Designing a minibinder against a DUF7716 domain

A tryptophan on a β-strand marks this site on the DUF7716 domain-containing protein from Comamonadaceae. The site also holds many acidic side chains, an arginine and a pair of phenylalanines. All structures here are models, and every verdict on binding comes from a calculation on the predicted interface, not from a measurement.

Target sequence: MKNLIELKHAIKSIEKQNGWLYTKESEKLKENSEVFFYTADLNLAPDEEKTIRKKYAEEGFFPYLTKEDIEDIIENLTEQAENPSINDYIKAIIFFHENDAFIEI

Starting binder, 65 residues: SPQARALLRRFVREQARAAGVPPEFLSVRRLMDELEAAGRPVDSLTEDEMREVAAEFVRRYAAQQ

In silico complex, binder last:
Amino acid sequence: MKNLIELKHAIKSIEKQNGWLYTKESEKLKENSEVFFYTADLNLAPDEEKTIRKKYAEEGFFPYLTKEDIEDIIENLTEQAENPSINDYIKAIIFFHENDAFIEI
Amino acid sequence: SPQARALLRRFVREQARAAGVPPEFLSVRRLMDELEAAGRPVDSLTEDEMREVAAEFVRRYAAQQ
């Protein structure tokens, strides 16, 4: 079930999230972008999982990065910069998604 | 380290794409837990070892489908 939150809140509560961050592919990510986390339920039949993912895709939502990716990005940026802003974290997240690498500052 | 964890996740995603497996069905956290239990935490692995364990993990998942 989809539970939309703003990206800034997802980042601030990342330790409580599980699974993949889903975002709208058509929009550039910013602090108030609506996002959600989803974890595939290993007990569901493959067809049931496909149906759920199809529903999200029809609404324009696609898997972006895992919770674990985001935790590592946050840890990495925090080690590089003093008091990064929420927008600094969002830049680092986008950079990681586009480059398969941590941003360097 | 975040670098080692991120690298292992990247290799798993690469293997998943090659095998036609959606990456969102794979739990790299489970793989890392298995590795730690086996005395092979991710930070102790070489890049070649990471590729090997990632490939085995994806093959195991695919065989169970």

The binder's first helix lies against the target's acidic E68, D69, D72, E75 and D100 and its aromatic F96 and F102. The binder loop that follows meets the target's W20, A40, E49 and R53, and R29 in the second binder helix pairs with target E68. Each variant mutates the current lead, initially the starting design, and is compared with it.

1. What happens when R5Q and R10K in the first helix are combined with E24K in the loop? Prediction: the variant is expected to be a weaker binder. In the lead, binder R5 forms salt bridges with target D72 and E75, R10 rests against target D100, and E24 touches target W20 while pairing with R53. Glutamine drops the charge at position 5, and lysine at 24 would face another positive side chain. Either could matter, but the variant cannot be placed reliably on the target, and the effects cannot be separated.

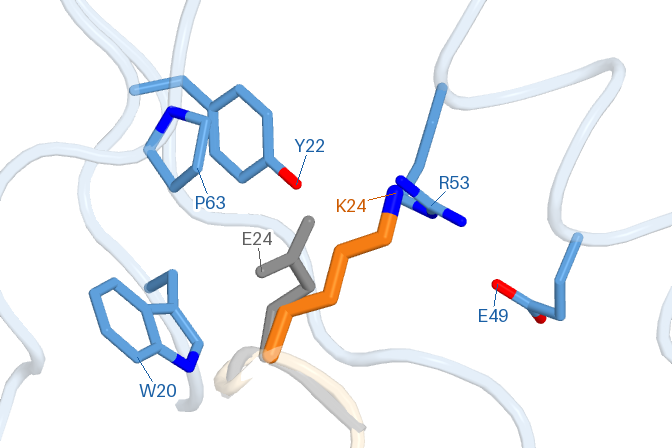
E24K laid onto the earlier design's pose near target W20, E49 and R53, with the old side chain gray, the new one orange and target residues blue. Dashes in these pictures mark polar contacts in a single prediction; only those that persist from model to model count as bonds in the text.

2. How does the binder fare with P2R near its N-terminus, plus E24Y and F25E in the loop? Prediction: the combination is predicted to be strongly deleterious. Binder P2 originally sits against target D72 and E75, and F25 against target A40, E49 and R53. The new binding mode is uncertain. Possible costs include losing the E24 salt bridge and putting a glutamate beside the target's acidic E49.

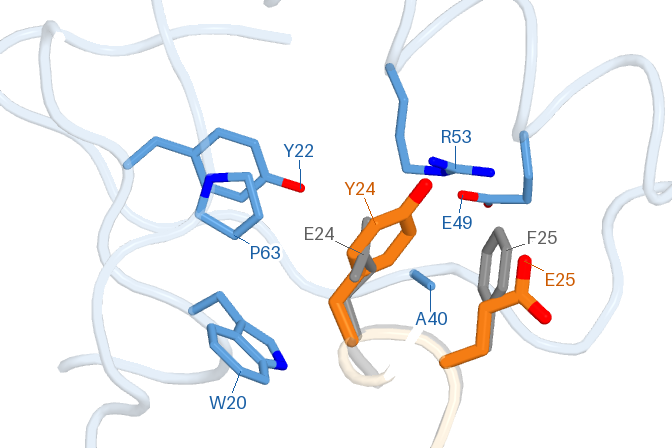
E24Y and F25E laid onto the earlier design's pose, with target W20, A40, E49 and R53.

3. What does the loop mutation E24M do alone? Prediction: a much weaker binder is expected. Methionine is flexible and could in principle lie on the ring of target W20, but it cannot pair with target R53 as glutamate does. The model no longer settles on a dependable arrangement, suggesting that hydrophobic contact is a poor substitute here.

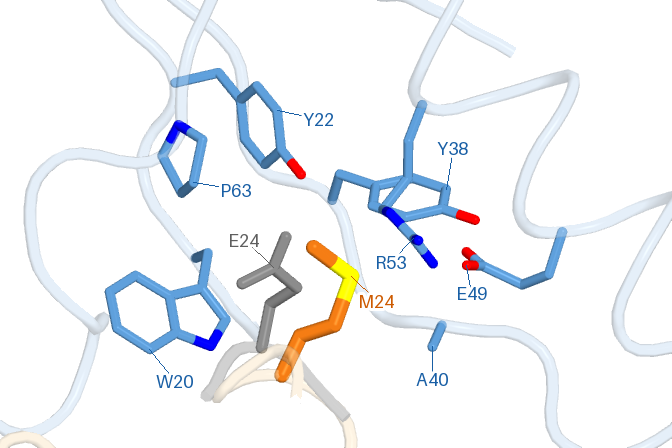
E24M with target W20, Y22, R53 and P63.

4. How about an aromatic ring at the same position, E24F? Prediction: this mutation is also predicted to be strongly deleterious. Phenylalanine can stack with tryptophan or arginine, yet no trustworthy placement against target W20 and R53 emerges. The lost charge, the extra bulk or both may be responsible.

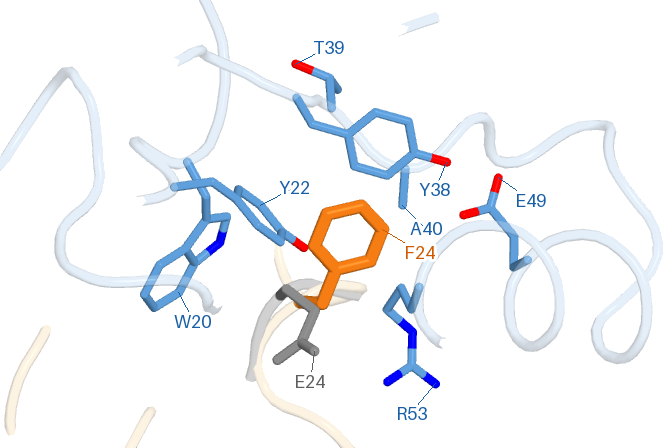
E24F laid onto the earlier design's pose, with target W20, Y22 and R53.

5. What follows from R13Y in the first helix, with P23M and E24V in the loop? Prediction: the model expects a weaker binder. The variant gives up the salt bridge from binder R13 to target D69, the rigid proline that touches target W20, and the glutamate that pairs with target R53. Its position on the target is unresolved, and no one mutation can be blamed.

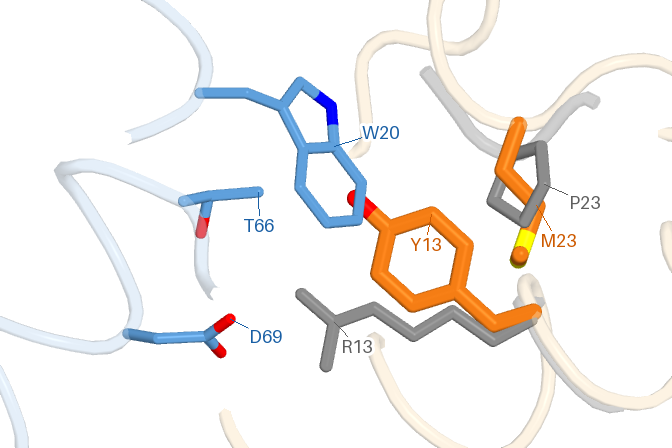
R13Y and P23M laid onto the earlier design's pose, with target W20, T66 and D69.

6. What if the loop glutamate is trimmed to a methyl group, E24A? Prediction: the change is predicted to be deleterious, though less so than methionine or phenylalanine. Alanine offers little surface to target W20 and no charge to R53, and its placement is again doubtful. Since small and large replacements both fall short, the glutamate itself probably contributes, with hydrophobic bulk perhaps adding a further cost.

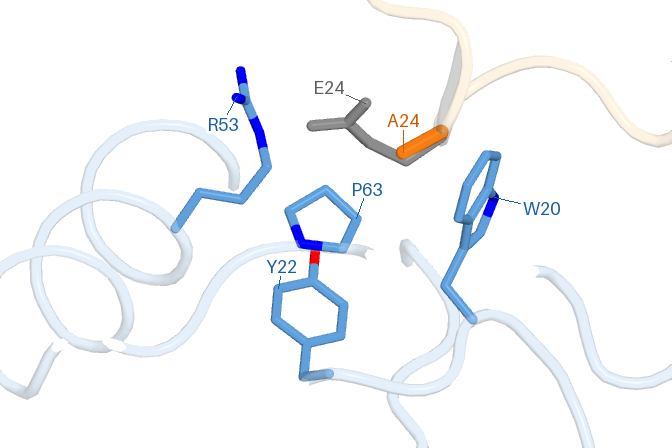
E24A laid onto the earlier design's pose, with target W20, Y22, R53 and P63.

7. What is the effect of R10Y in the first helix? Prediction: this variant is expected to bind more weakly. Binder R10 lies against target D100, where a long, positive side chain is a natural partner. Tyrosine is stiffer and neutral, which may be why the complex loses its well-defined arrangement.

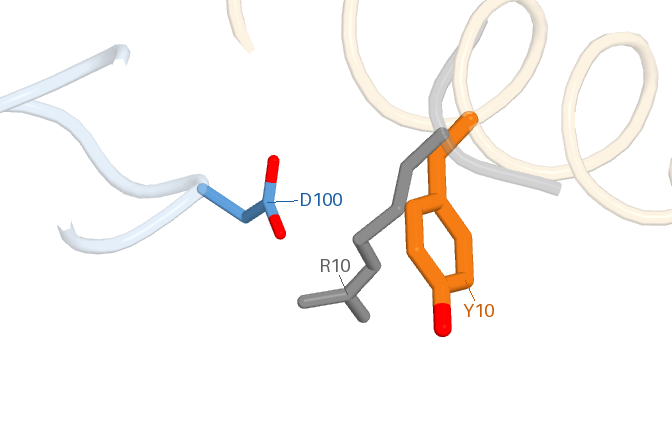
R10Y with target D100.

8. What comes of exchanging one ring for another in the loop, F25H? Prediction: the mutation is predicted to be beneficial. Phenylalanine lies against target A40, E49 and R53, whereas histidine touches target L42 and forms a hydrogen bond with E49. A polar ring can satisfy that carboxylate as phenylalanine cannot, which plausibly outweighs the loss of contact between binder P23 and target W20. F25H is carried forward in the new lead.

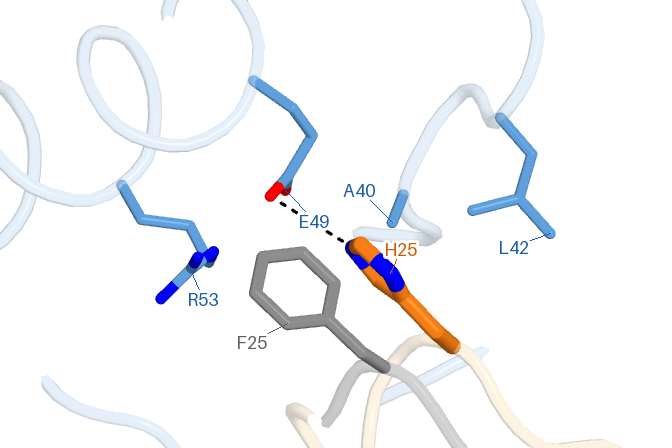
F25H with target A40, L42, E49 and R53.

9. How does this lead respond to A6H in the first helix, E24Y in the loop and R29H in the second helix? Prediction: the variant is expected to be a far weaker binder. In the current lead, binder A6 nestles against target F96 and F102, and E24 touches target W20 without its earlier salt bridge. Binder R29 pairs with target E68, though it is also near the target's positive K67. Crowding at position 6 or loss of the R29 pairing could contribute, but the modelled complex is too uncertain to say.

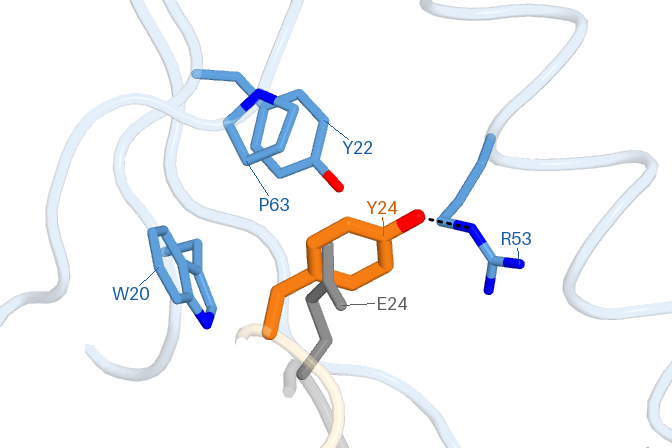
E24Y with target W20, Y22, R53 and P63.

10. What does a short polar side chain do in the first helix, R10N? Prediction: the effect is predicted to be deleterious. In this lead, binder R10 both touches target D100 and forms a salt bridge with it. Asparagine has neither the reach nor the charge, a likely reason that no convincing fit is found.

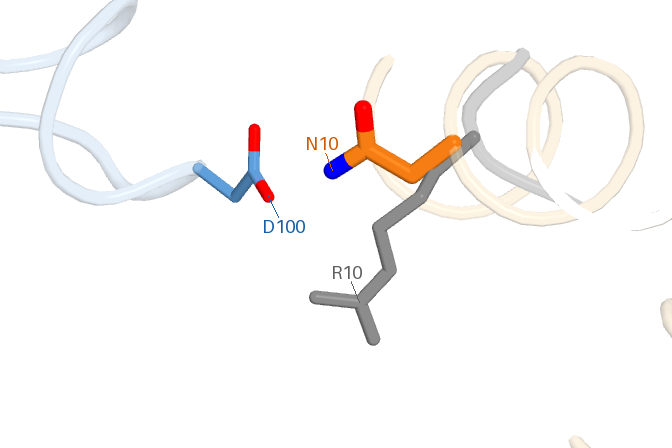
R10N with target D100.

11. What about the neighboring arginine, with R9Y? Prediction: the calculation points to a much weaker binder. Binder R9 lies along target E68 and D69 and forms salt bridges with D69 and D72. Tyrosine would put a neutral ring into this acidic cluster, and the model cannot seat the variant with any certainty. Positive charge appears to be important here.

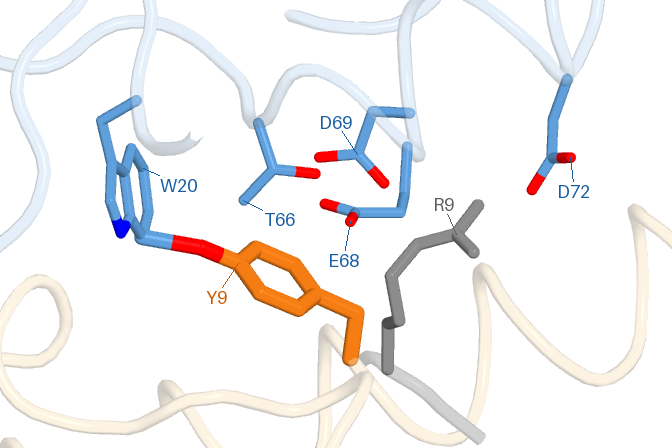
R9Y with target E68, D69 and D72.

12. What results from Q3E in the first helix, H25R in the loop and A62L in the third helix? Prediction: together they are expected to make a stronger binder. Binder E3 keeps glutamine's contact with target F102 and adds a hydrogen bond to N76. Binder R25 still touches target L42 and meets E49 with a salt bridge in place of histidine's hydrogen bond. Position 62 has no lasting target contact before or after. Elsewhere, binder P23 regains target W20 and E24 reaches target P63. The new polar contacts could explain the gain, but no mutation is tested alone. All three pass into the current lead.

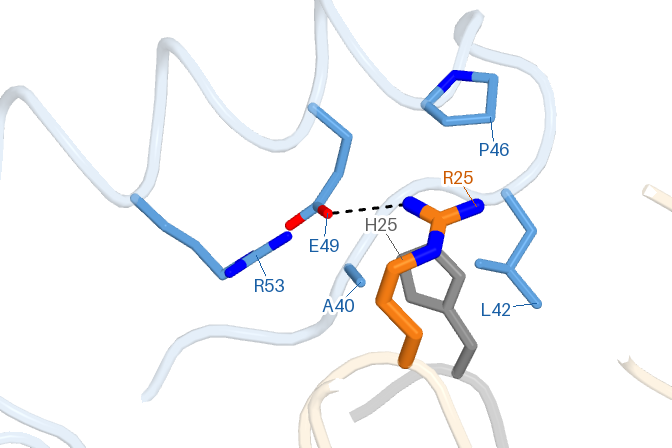
H25R with target L42, P46, E49 and R53.

13. How do E3K, A6I and R9L, all in the first helix, affect the design? Prediction: the set is predicted to be highly deleterious. Lysine replaces the glutamate bonded to target N76, branched isoleucine needs more room beside target F96 and F102, and leucine cannot pair with target D69 or D72. With no reliable model of the complex, the loss cannot be apportioned, although it agrees with R9Y.

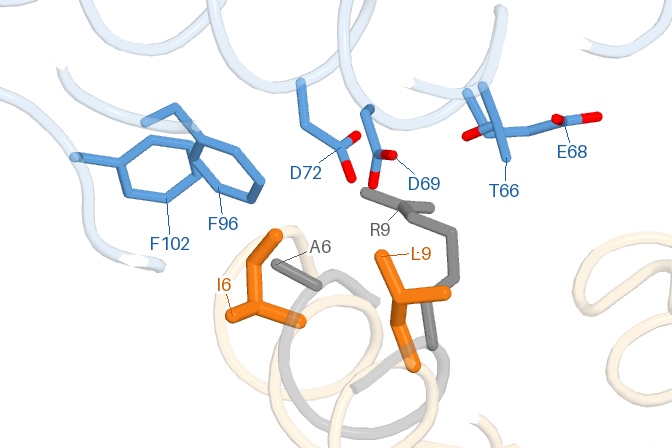
A6I and R9L with target D69, D72, F96 and F102.

14. And R9N and R10F in the first helix, with R25E in the loop? Prediction: expected binding falls sharply. The replaced arginines pair with target D69 and D72, D100, and E49, respectively, and glutamate at 25 would face a like charge. The variant's placement is unclear, so this combined loss of charge complementarity is a likely explanation only.

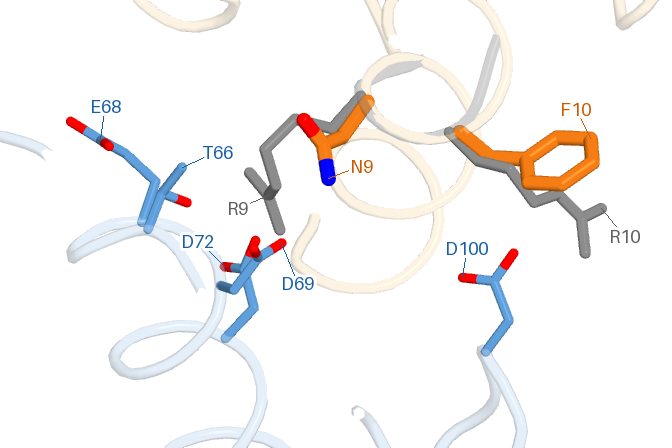
R9N and R10F laid onto the earlier design's pose, with target D69, D72 and D100.

15. What does the longer amide give in the first helix, R10Q? Prediction: this is expected to be a much weaker binder. Glutamine reaches farther than asparagine but still cannot form a salt bridge with target D100, and the binding mode becomes uncertain. Tyrosine, asparagine and glutamine all lack arginine's charge, which suggests a shared cause without explaining why this drop is larger.

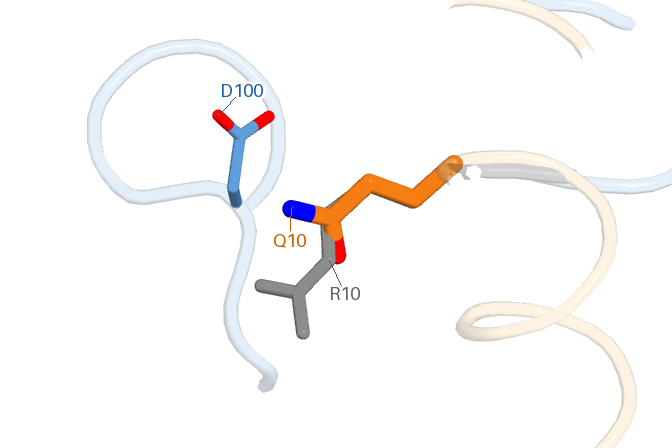
R10Q with target D100.

16. What does a charge reversal in the second helix, R30D, bring? Prediction: it is predicted to be beneficial. Neither arginine nor aspartate at this binder position stays in touch with the target, so the contacts do not explain the gain. An effect on the binder's own structure is possible. R30D joins the current lead.

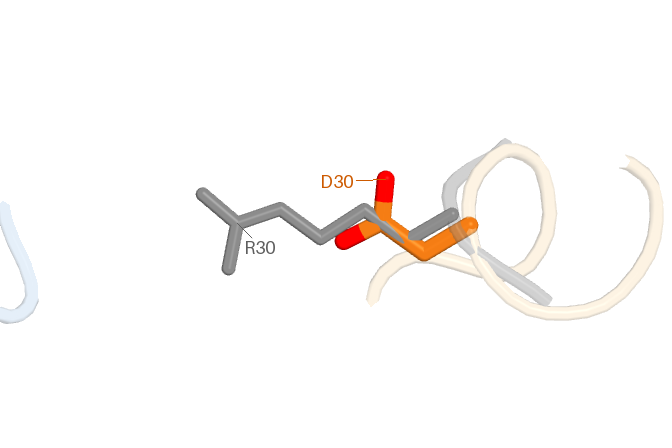
R30D, with no target residue close enough to be drawn.

17. What happens with an aromatic ring in the first helix, A6F? Prediction: the mutation is predicted to be strongly deleterious. Like alanine, the new phenylalanine touches target F96 and F102, and it also reaches D100. Meanwhile, binder R10 no longer rests against D100. The ring probably crowds the arginine aside, showing how an added contact can cost a more useful one.

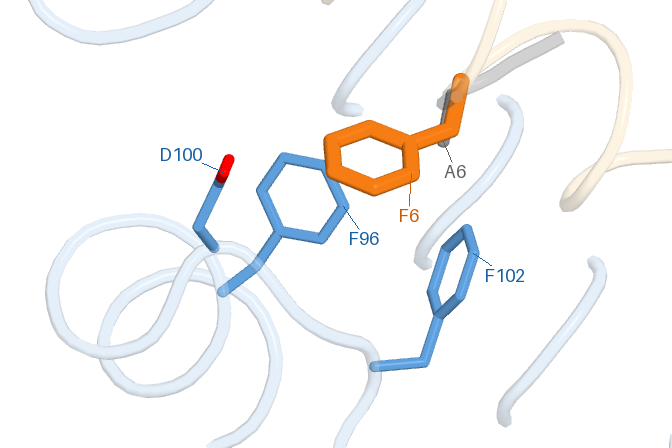
A6F with target F96, D100 and F102.

The best design overall is variant 16, which differs from the start by Q3E, F25R, R30D and A62L. It is expected to be a much stronger binder than the starting design, and its interface is modelled with confidence.

Final sequence: SPEARALLRRFVREQARAAGVPPERLSVRDLMDELEAAGRPVDSLTEDEMREVAAEFVRRYLAQQ

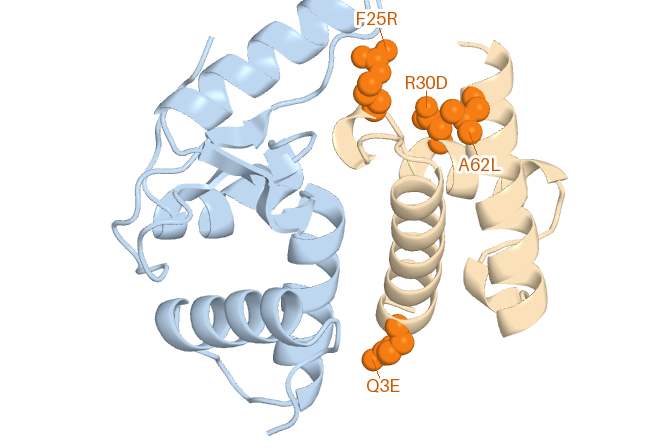
The whole final complex, with the target pale blue, the binder pale orange and side chains that differ from the start as orange spheres.

For this target, the predictions favor a helix that presents arginines to the acidic surface. Binder R9, facing target D69 and D72, and R10, facing D100, have the clearest support. Binder R5, R13 and R29 add salt bridges to target D72 and E75, D69, and E68, respectively, but are mutated only in combinations. Beside target F96 and F102, position 6 appears to need a small side chain such as alanine. Glutamate at 3, bonded to target N76, and aspartate at 30 also belong to the favored design, the latter for reasons the contacts do not reveal.

In the binder loop, the predictions favor keeping P23 and E24 against target W20. Glutamate outperforms every replacement tried alone at 24, even though the final model shows it touching target W20, R53 and P63 without a salt bridge. Position 25 suits a polar partner for target E49 that also touches L42, such as histidine or arginine. The changes to avoid are neutral residues at 9 and 10, bulk at 6, hydrophobic residues at 24 and, on evidence from combinations only, an acid at 25.